Tuning a minibinder against a Paraburkholderia protein

The target was a carboxypeptidase regulatory-like domain-containing protein from Paraburkholderia, and the sequence used may represent a single domain of it. The binding site lay across a set of strands and an adjoining loop, a surface that mixed several arginines with acidic and hydrophobic side chains.

Target sequence: MPAAAQNLQTAAPQAPSRPPANPASPQEMLYYVCGSRGLDTHVTSPDPQHPFNLGVSFVSASTGAPLNEVSVKVRRHGRVLMDFVAAGPYCLFSVPEADYRVEGTYRGEMKFEIVQTGNMNAQIKW

The starting design, a helical minibinder of 82 residues: NEELEIDSEEYREIIEAIFNVGEDPERKRRLRDRLGRSPVFDRLLERISEDEEREVYRIIISPKAGSRDYQRLARILRRAYQ

Predicted starting complex, target first:
């Protein structure tokens, strides 16, 4: 009966997820969680030694509105470390300190940003 | 088999695009976008060190990158291709 799963994902806090195994990256303690913009005040990393250290939002360039159902890939060293559909328009990551290419695909259009850890406010715009 | 093949034509086009960037901000943006969409670039990044990858990203996102930076980028990618 609950047909509005997408809407619940955009509004509700999400538990941090461990990305699927990536054979190119044997490391290990990668976490993400996506939700609405206030997520960082409600959710902490499941490993306190590795707090969330990178944040990315997905927005319309023309309206500033948050965008849902963005397919996300996070790459380092050319390798895909994470590959998921964002449950909301703001994602927090716990990743080793580095620069990452964060790719978002919205309605078939891929865009990316290079995001340094410590930046909690990166945006990809469509 | 998959890991051994890097499309040599796309590799050469990437190197040519790097040498043709000059000072033009629009060409810098187009290079950045081209590289971010290229499976060849992804394969080359797998073959370089973390320090080299950091330098590659610094160059392609910097509006201040100059010809010496792009020569260094080309050298890094050329070495990765070999």
């Amino acid at each position: 009966m609950p047909a509005a799963a997408q809407n619940l994902q955009t509004a509700a806090p999400q538990a941090p997820s461990r990305p699927p195994a990536n054979p190119a990256s044997p490391q290990e303690m990668l976490y993400y969680v996506c939700g609405s913009r206030g997520l960082d005040t409600h959710v902490t990393s499941p490993d306190p030694q590795h707090p969330f250290n990178l944040g990315v939002s997905f927005v319309s360039a023309s309206t500033g509105a948050p965008l849902n159902e963005v397919s996300v890939k996070v790459r380092r060293h050319g390798r895909v470390l994470m590959d998921f559909v964002a449950a909301g328009p703001y994602c927090l990551f716990s990743v080793p300190e580095a620069d990452y290419r964060v790719e978002g695909t919205y309605r078939g259009e891929m865009k990316f940003e290079i995001v340094q850890t410590g930046n909690m406010n990166a945006q990809i715009k469509w | 088999n998959e890991e051994l093949e890097i499309d040599s034509e796309e590799y050469r086009e990437i190197i040519e695009a790097i040498f043709n960037v000059g000072e033009d901000p629009e060409r810098k943006r187009r290079l950045r976008d081209r590289l971010g969409r290229s499976p060849v670039f992804d394969r080359l990044l797998e073959r370089i060190s973390e320090d080299e990858e950091r330098e590659v990203y610094r160059i392609i996102i910097s509006p201040k990158a100059g010809s010496r930076d792009y020569q260094r980028l080309a050298r890094i990618l050329r070495r990765a291709y070999q």

The binder's second helix met target M110, F112 and E113. Its third and fourth helices gathered around the target's H77–G78 loop and nearby arginines, with the fourth also reaching target I114.

All structures and outcomes here are predictions, with no affinity measurements behind them. Each step made one or two substitutions in the parent, meaning the best design up to that point.

Step 1. The binder substitutions E46→P and E50→V were expected to reduce affinity sharply. In the parent, E46 made a backbone-to-backbone hydrogen bond with target H77, and E50 formed a salt bridge with target R76. Proline lacks a backbone NH and strains helices, while valine cannot pair with a charge. Either could have done the damage, and the variant had no reliable bound structure to inspect.

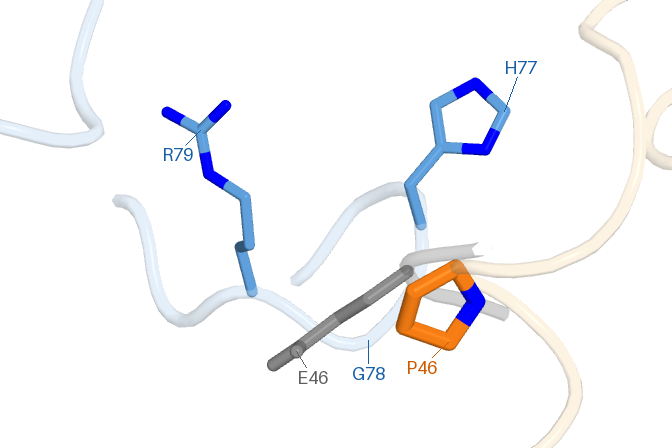
Binder E46→P beside target H77, G78 and R79, with the old side chain in gray, the new one in orange and target residues in blue. Throughout, dashed lines are the polar contacts of just the one model drawn; some don't hold up in repeat predictions, and the text doesn't count them.

Step 2. A variant with R37→E and L45→Y was far inferior by the score. Binder R37 had rested against target M110 and hydrogen-bonded to its backbone, while L45 had fitted against the target loop. The variant could not be placed with confidence. Glutamate cannot donate arginine's hydrogen bond, and tyrosine may have been too bulky beside the loop.

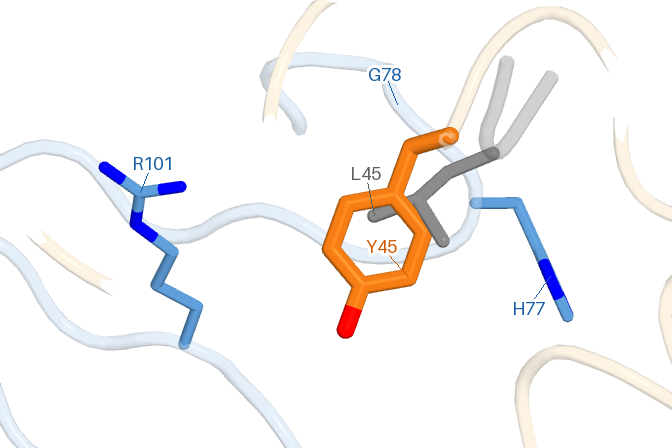
Binder L45→Y with target H77, G78 and R101.

Step 3. Combining D42→S with I48→Y was also expected to reduce affinity greatly. Binder D42, on the third helix, had formed salt bridges with target R75 and R101, whereas I48, in a binder loop, only grazed target H77. No dependable complex emerged. The lost negative charge was a plausible cause, though the tyrosine may have contributed.

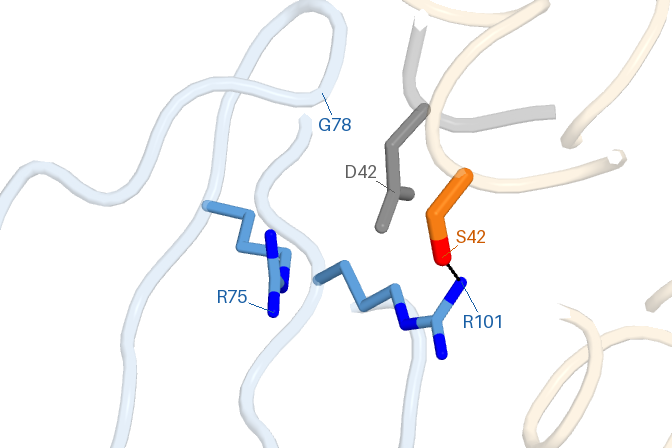
Binder D42→S with target R75, G78 and R101.

Step 4. R37→K together with E50→K scored far below the parent, and the binding arrangement became uncertain. Lysine at binder position 50 put a positive charge where an acid had paired with target R76. At position 37 it kept the charge but may have been a poor substitute for arginine's broad, flat tip against target M110.

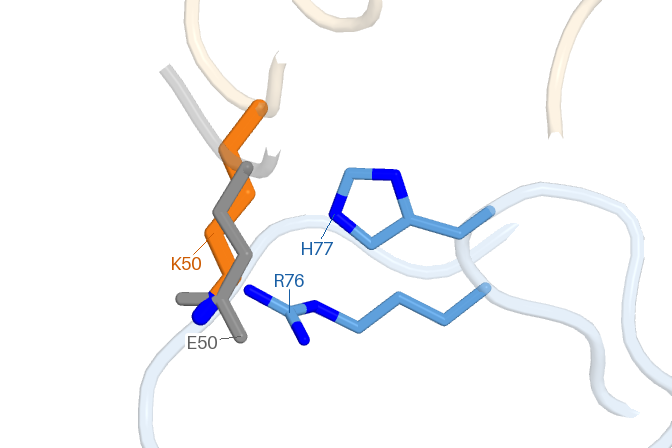
Binder E50→K with target R76 and H77.

Step 5. With D33→K and D42→L, a large reduction in affinity was expected. Binder D33, on the second helix, had only brushed target F112, so suspicion fell more on leucine, which offered no charge to target R75 and R101. Without a trustworthy model of the complex, that remained an inference.

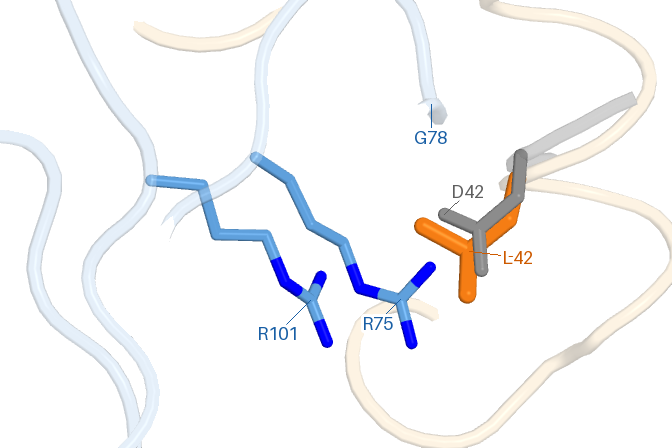
Binder D42→L with target R75, G78 and R101.

Step 6. R37→K and L45→Y, now paired with each other, were far inferior by the score. They altered the binder's contact points with target M110 and the H77–G78 loop at once, and no clear binding mode was found. Neither was tried alone, so the blame could not be divided.

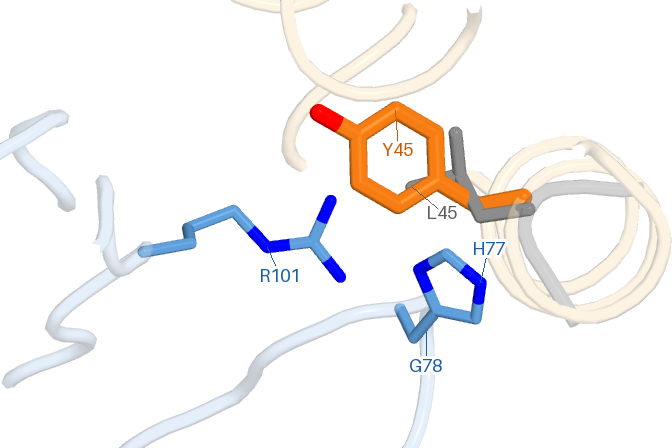
Binder L45→Y, overlaid on the parent's pose, with target H77, G78 and R101.

Step 7. D42→V alone was expected to reduce affinity severely. This single change was enough to leave the binder without a convincing position on the target. The likeliest reason was the loss of the acid that bridged target R75 and R101, as also happened with serine and leucine, although valine's poor fit in helices may have added to it.

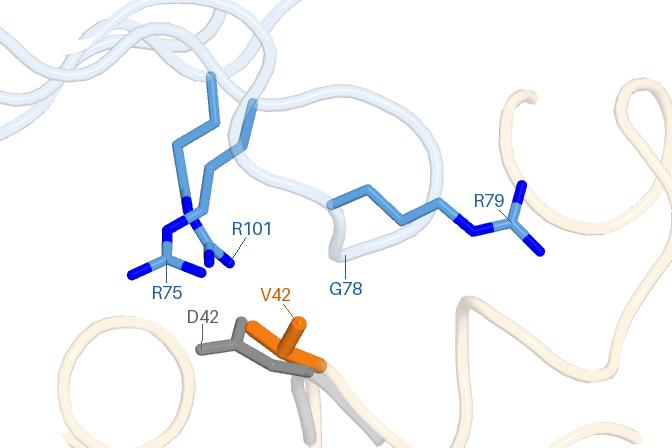
Binder D42→V, overlaid on the parent's pose, with target R75, G78, R79 and R101.

Step 8. The pair F41→I and L45→Y was far inferior by the score, leaving the starting design as parent. Binder F41 had made only glancing contact with target R101, and the variant's placement was unreliable. Every variant with Y45 had fared badly, which suggested crowding at the target loop without proving it.

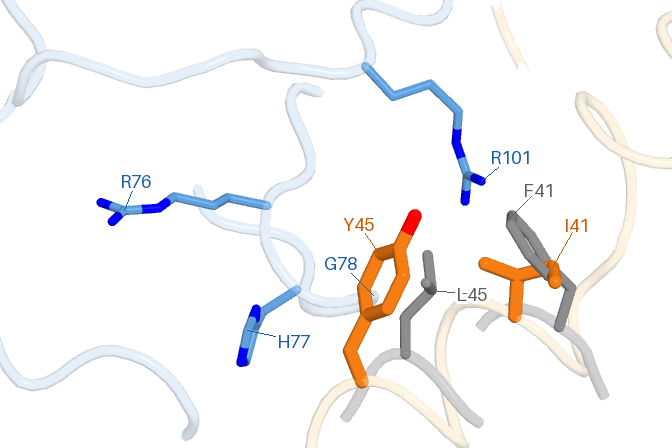
Binder L45→Y and F41→I, overlaid on the parent's pose, with target R76, H77, G78 and R101.

Step 9. D33→E with I61→T was expected to enhance affinity greatly, and this variant became the parent. Binder position 33 lost its faint contact with target F112. On the fourth helix, the smaller, more polar T61 only skimmed target I114, where isoleucine had packed against it. These lighter contacts did not explain the gain, and neither substitution could take sole credit.

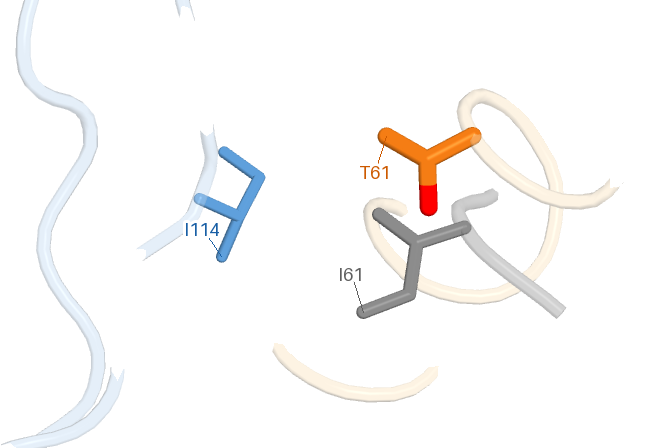
Binder I61→T with target I114.

Step 10. Adding F19→E and the reversal E33→D gave a design superior by the score, and both were carried forward. Binder position 19, on the first helix, had no lasting target contact before or after, while D33 again brushed target F112. Elsewhere, binder T61 settled against target I114, and binder Y57 and I60 lost their packing against target R101 and F112, respectively. The cause of the improvement was unclear, but E33 was evidently dispensable in this setting.

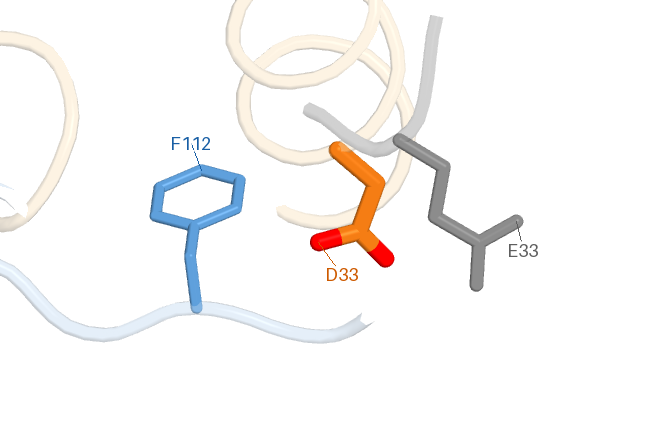
Binder E33→D with target F112.

Step 11. E46→D and E53→R were expected to reduce affinity steeply. In this parent, E46 bonded to the backbone of target H77 and formed a salt bridge with target R79. Binder E53, on the fourth helix, hydrogen-bonded to both the backbone and side chain of H77. The variant gave no credible complex, perhaps because aspartate had less reach or because the new arginine was repelled by those flanking the target loop.

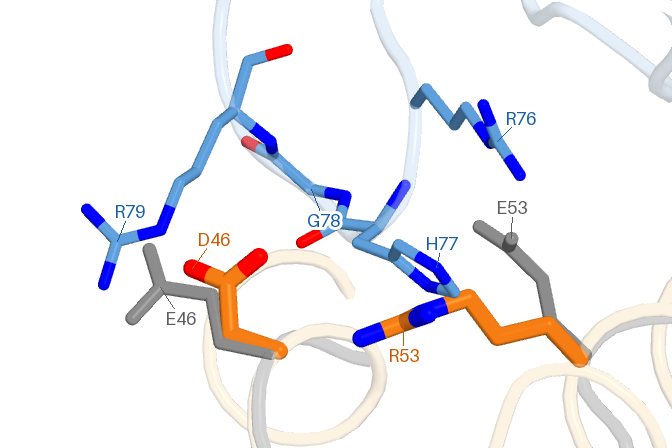
Binder E53→R and E46→D, overlaid on the parent's pose, with target R76, H77, G78 and R79.

Step 12. On its own, F41→G was far inferior by the score. The light touch on target R101 disappeared and binder L45 lost its packing against target G78, although binder G36 gained a backbone hydrogen bond to R101. So large a penalty for so marginal a contact suggested that phenylalanine supported the binder's third helix, a job that small, flexible glycine would do poorly.

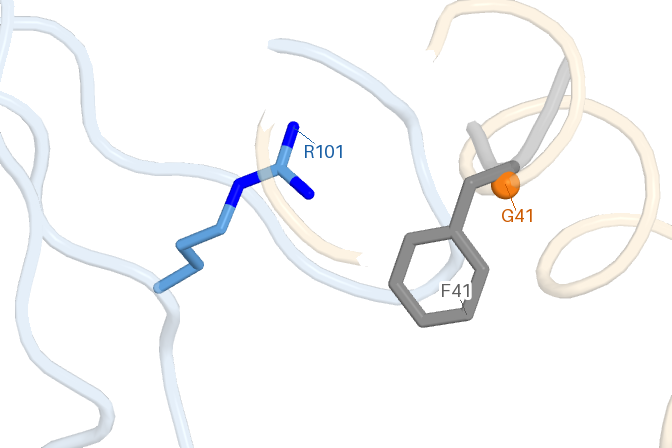
Binder F41→G with target R101.

Step 13. The single substitution R32→E was expected to reduce affinity by a wide margin. From the second helix, binder R32 had lain against target F112, hydrogen-bonded to its backbone and formed a salt bridge with target E113. Glutamate kept only the packing. This patch therefore appeared to need a positively charged hydrogen-bond donor, and an acid near E113 may also have been repelled.

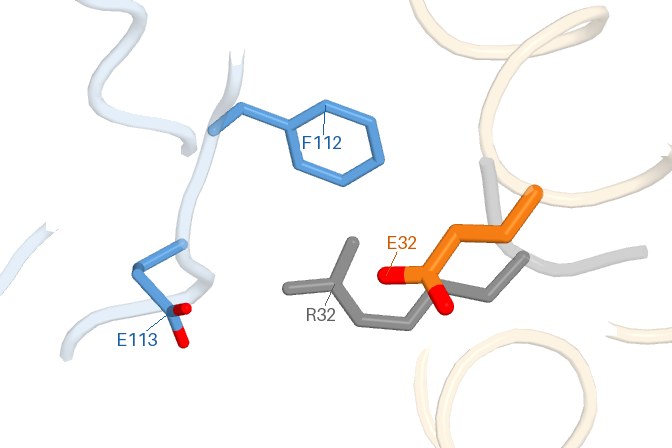
Binder R32→E with target F112 and E113.

Step 14. R32→V plus E53→T proved far inferior by the score, with no well-defined bound structure. Both swapped a long, charged binder side chain for a short, branched one. Valine could not reproduce the polar bonds to target F112 and E113, and threonine may have fallen short of target H77.

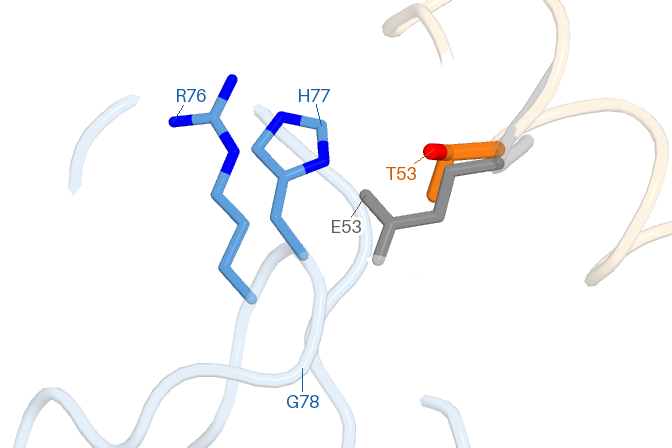
Binder E53→T, overlaid on the parent's pose, with target R76, H77 and G78.

Step 15. For D42→E with L45→S, the expectation was greatly reduced affinity. The charge facing target R75 and R101 was preserved, yet the binder's position was again uncertain. The longer acid may have fitted those arginines badly, or serine may have been too small and polar to replace leucine against the target loop.

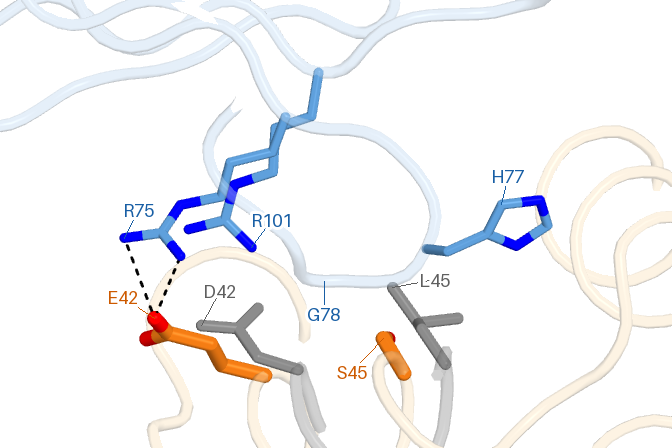
Binder D42→E and L45→S with target R75, H77, G78 and R101.

Step 16. E50→D was expected to enhance affinity and was kept. The shorter acid retained the salt bridge with target R76 and hydrogen-bonded to target H77, which glutamate had only leaned against. Binder L45 and I48 also gained backbone hydrogen bonds to H77, while binder E53 lost its bond to the H77 side chain and L45 lost its packing against target G78. Aspartate may have let this stretch of the binder close more snugly around the histidine.

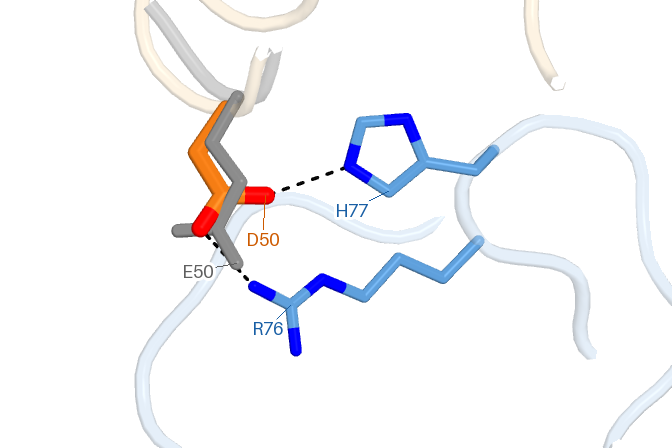
Binder E50→D with target R76 and H77.

The best design overall came from step 16. It differed from the start by F19→E, E50→D and I61→T, was far superior to it by the score, and had a confidently predicted interface.

Final sequence: NEELEIDSEEYREIIEAIENVGEDPERKRRLRDRLGRSPVFDRLLERISDDEEREVYRIITSPKAGSRDYQRLARILRRAYQ

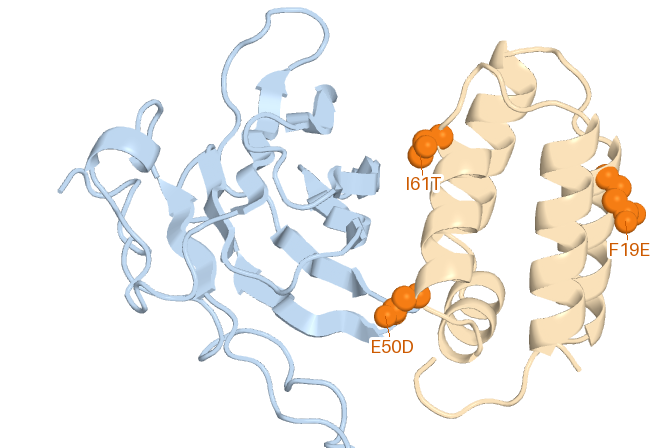
The whole final complex, with the target in pale blue, the binder in pale orange and the side chains that differ from the start as orange spheres.

The predictions favored a binder that matched the target's charges and surrounded its H77 loop. Single substitutions gave the firmest evidence: aspartate at binder position 42 for target R75 and R101, aspartate over glutamate at 50 for target R76 and H77, arginine at 32 for target F112 and E113, and phenylalanine over glycine at 41, probably as structural support. Binder L45, E46, I48 and E53 completed the contacts around H77, R37 engaged target M110, and Y57 and T61 covered target I114. Support for T61 and for E19, away from the interface, came only from paired changes.

The predictions argued against removing the acid at binder position 42, reversing the charge at 32 or placing glycine at 41. Less certainly, because these came in pairs, they disfavored positive charges at 50 or 53, proline at 46, replacing R37, and trading L45 for a much larger or smaller side chain.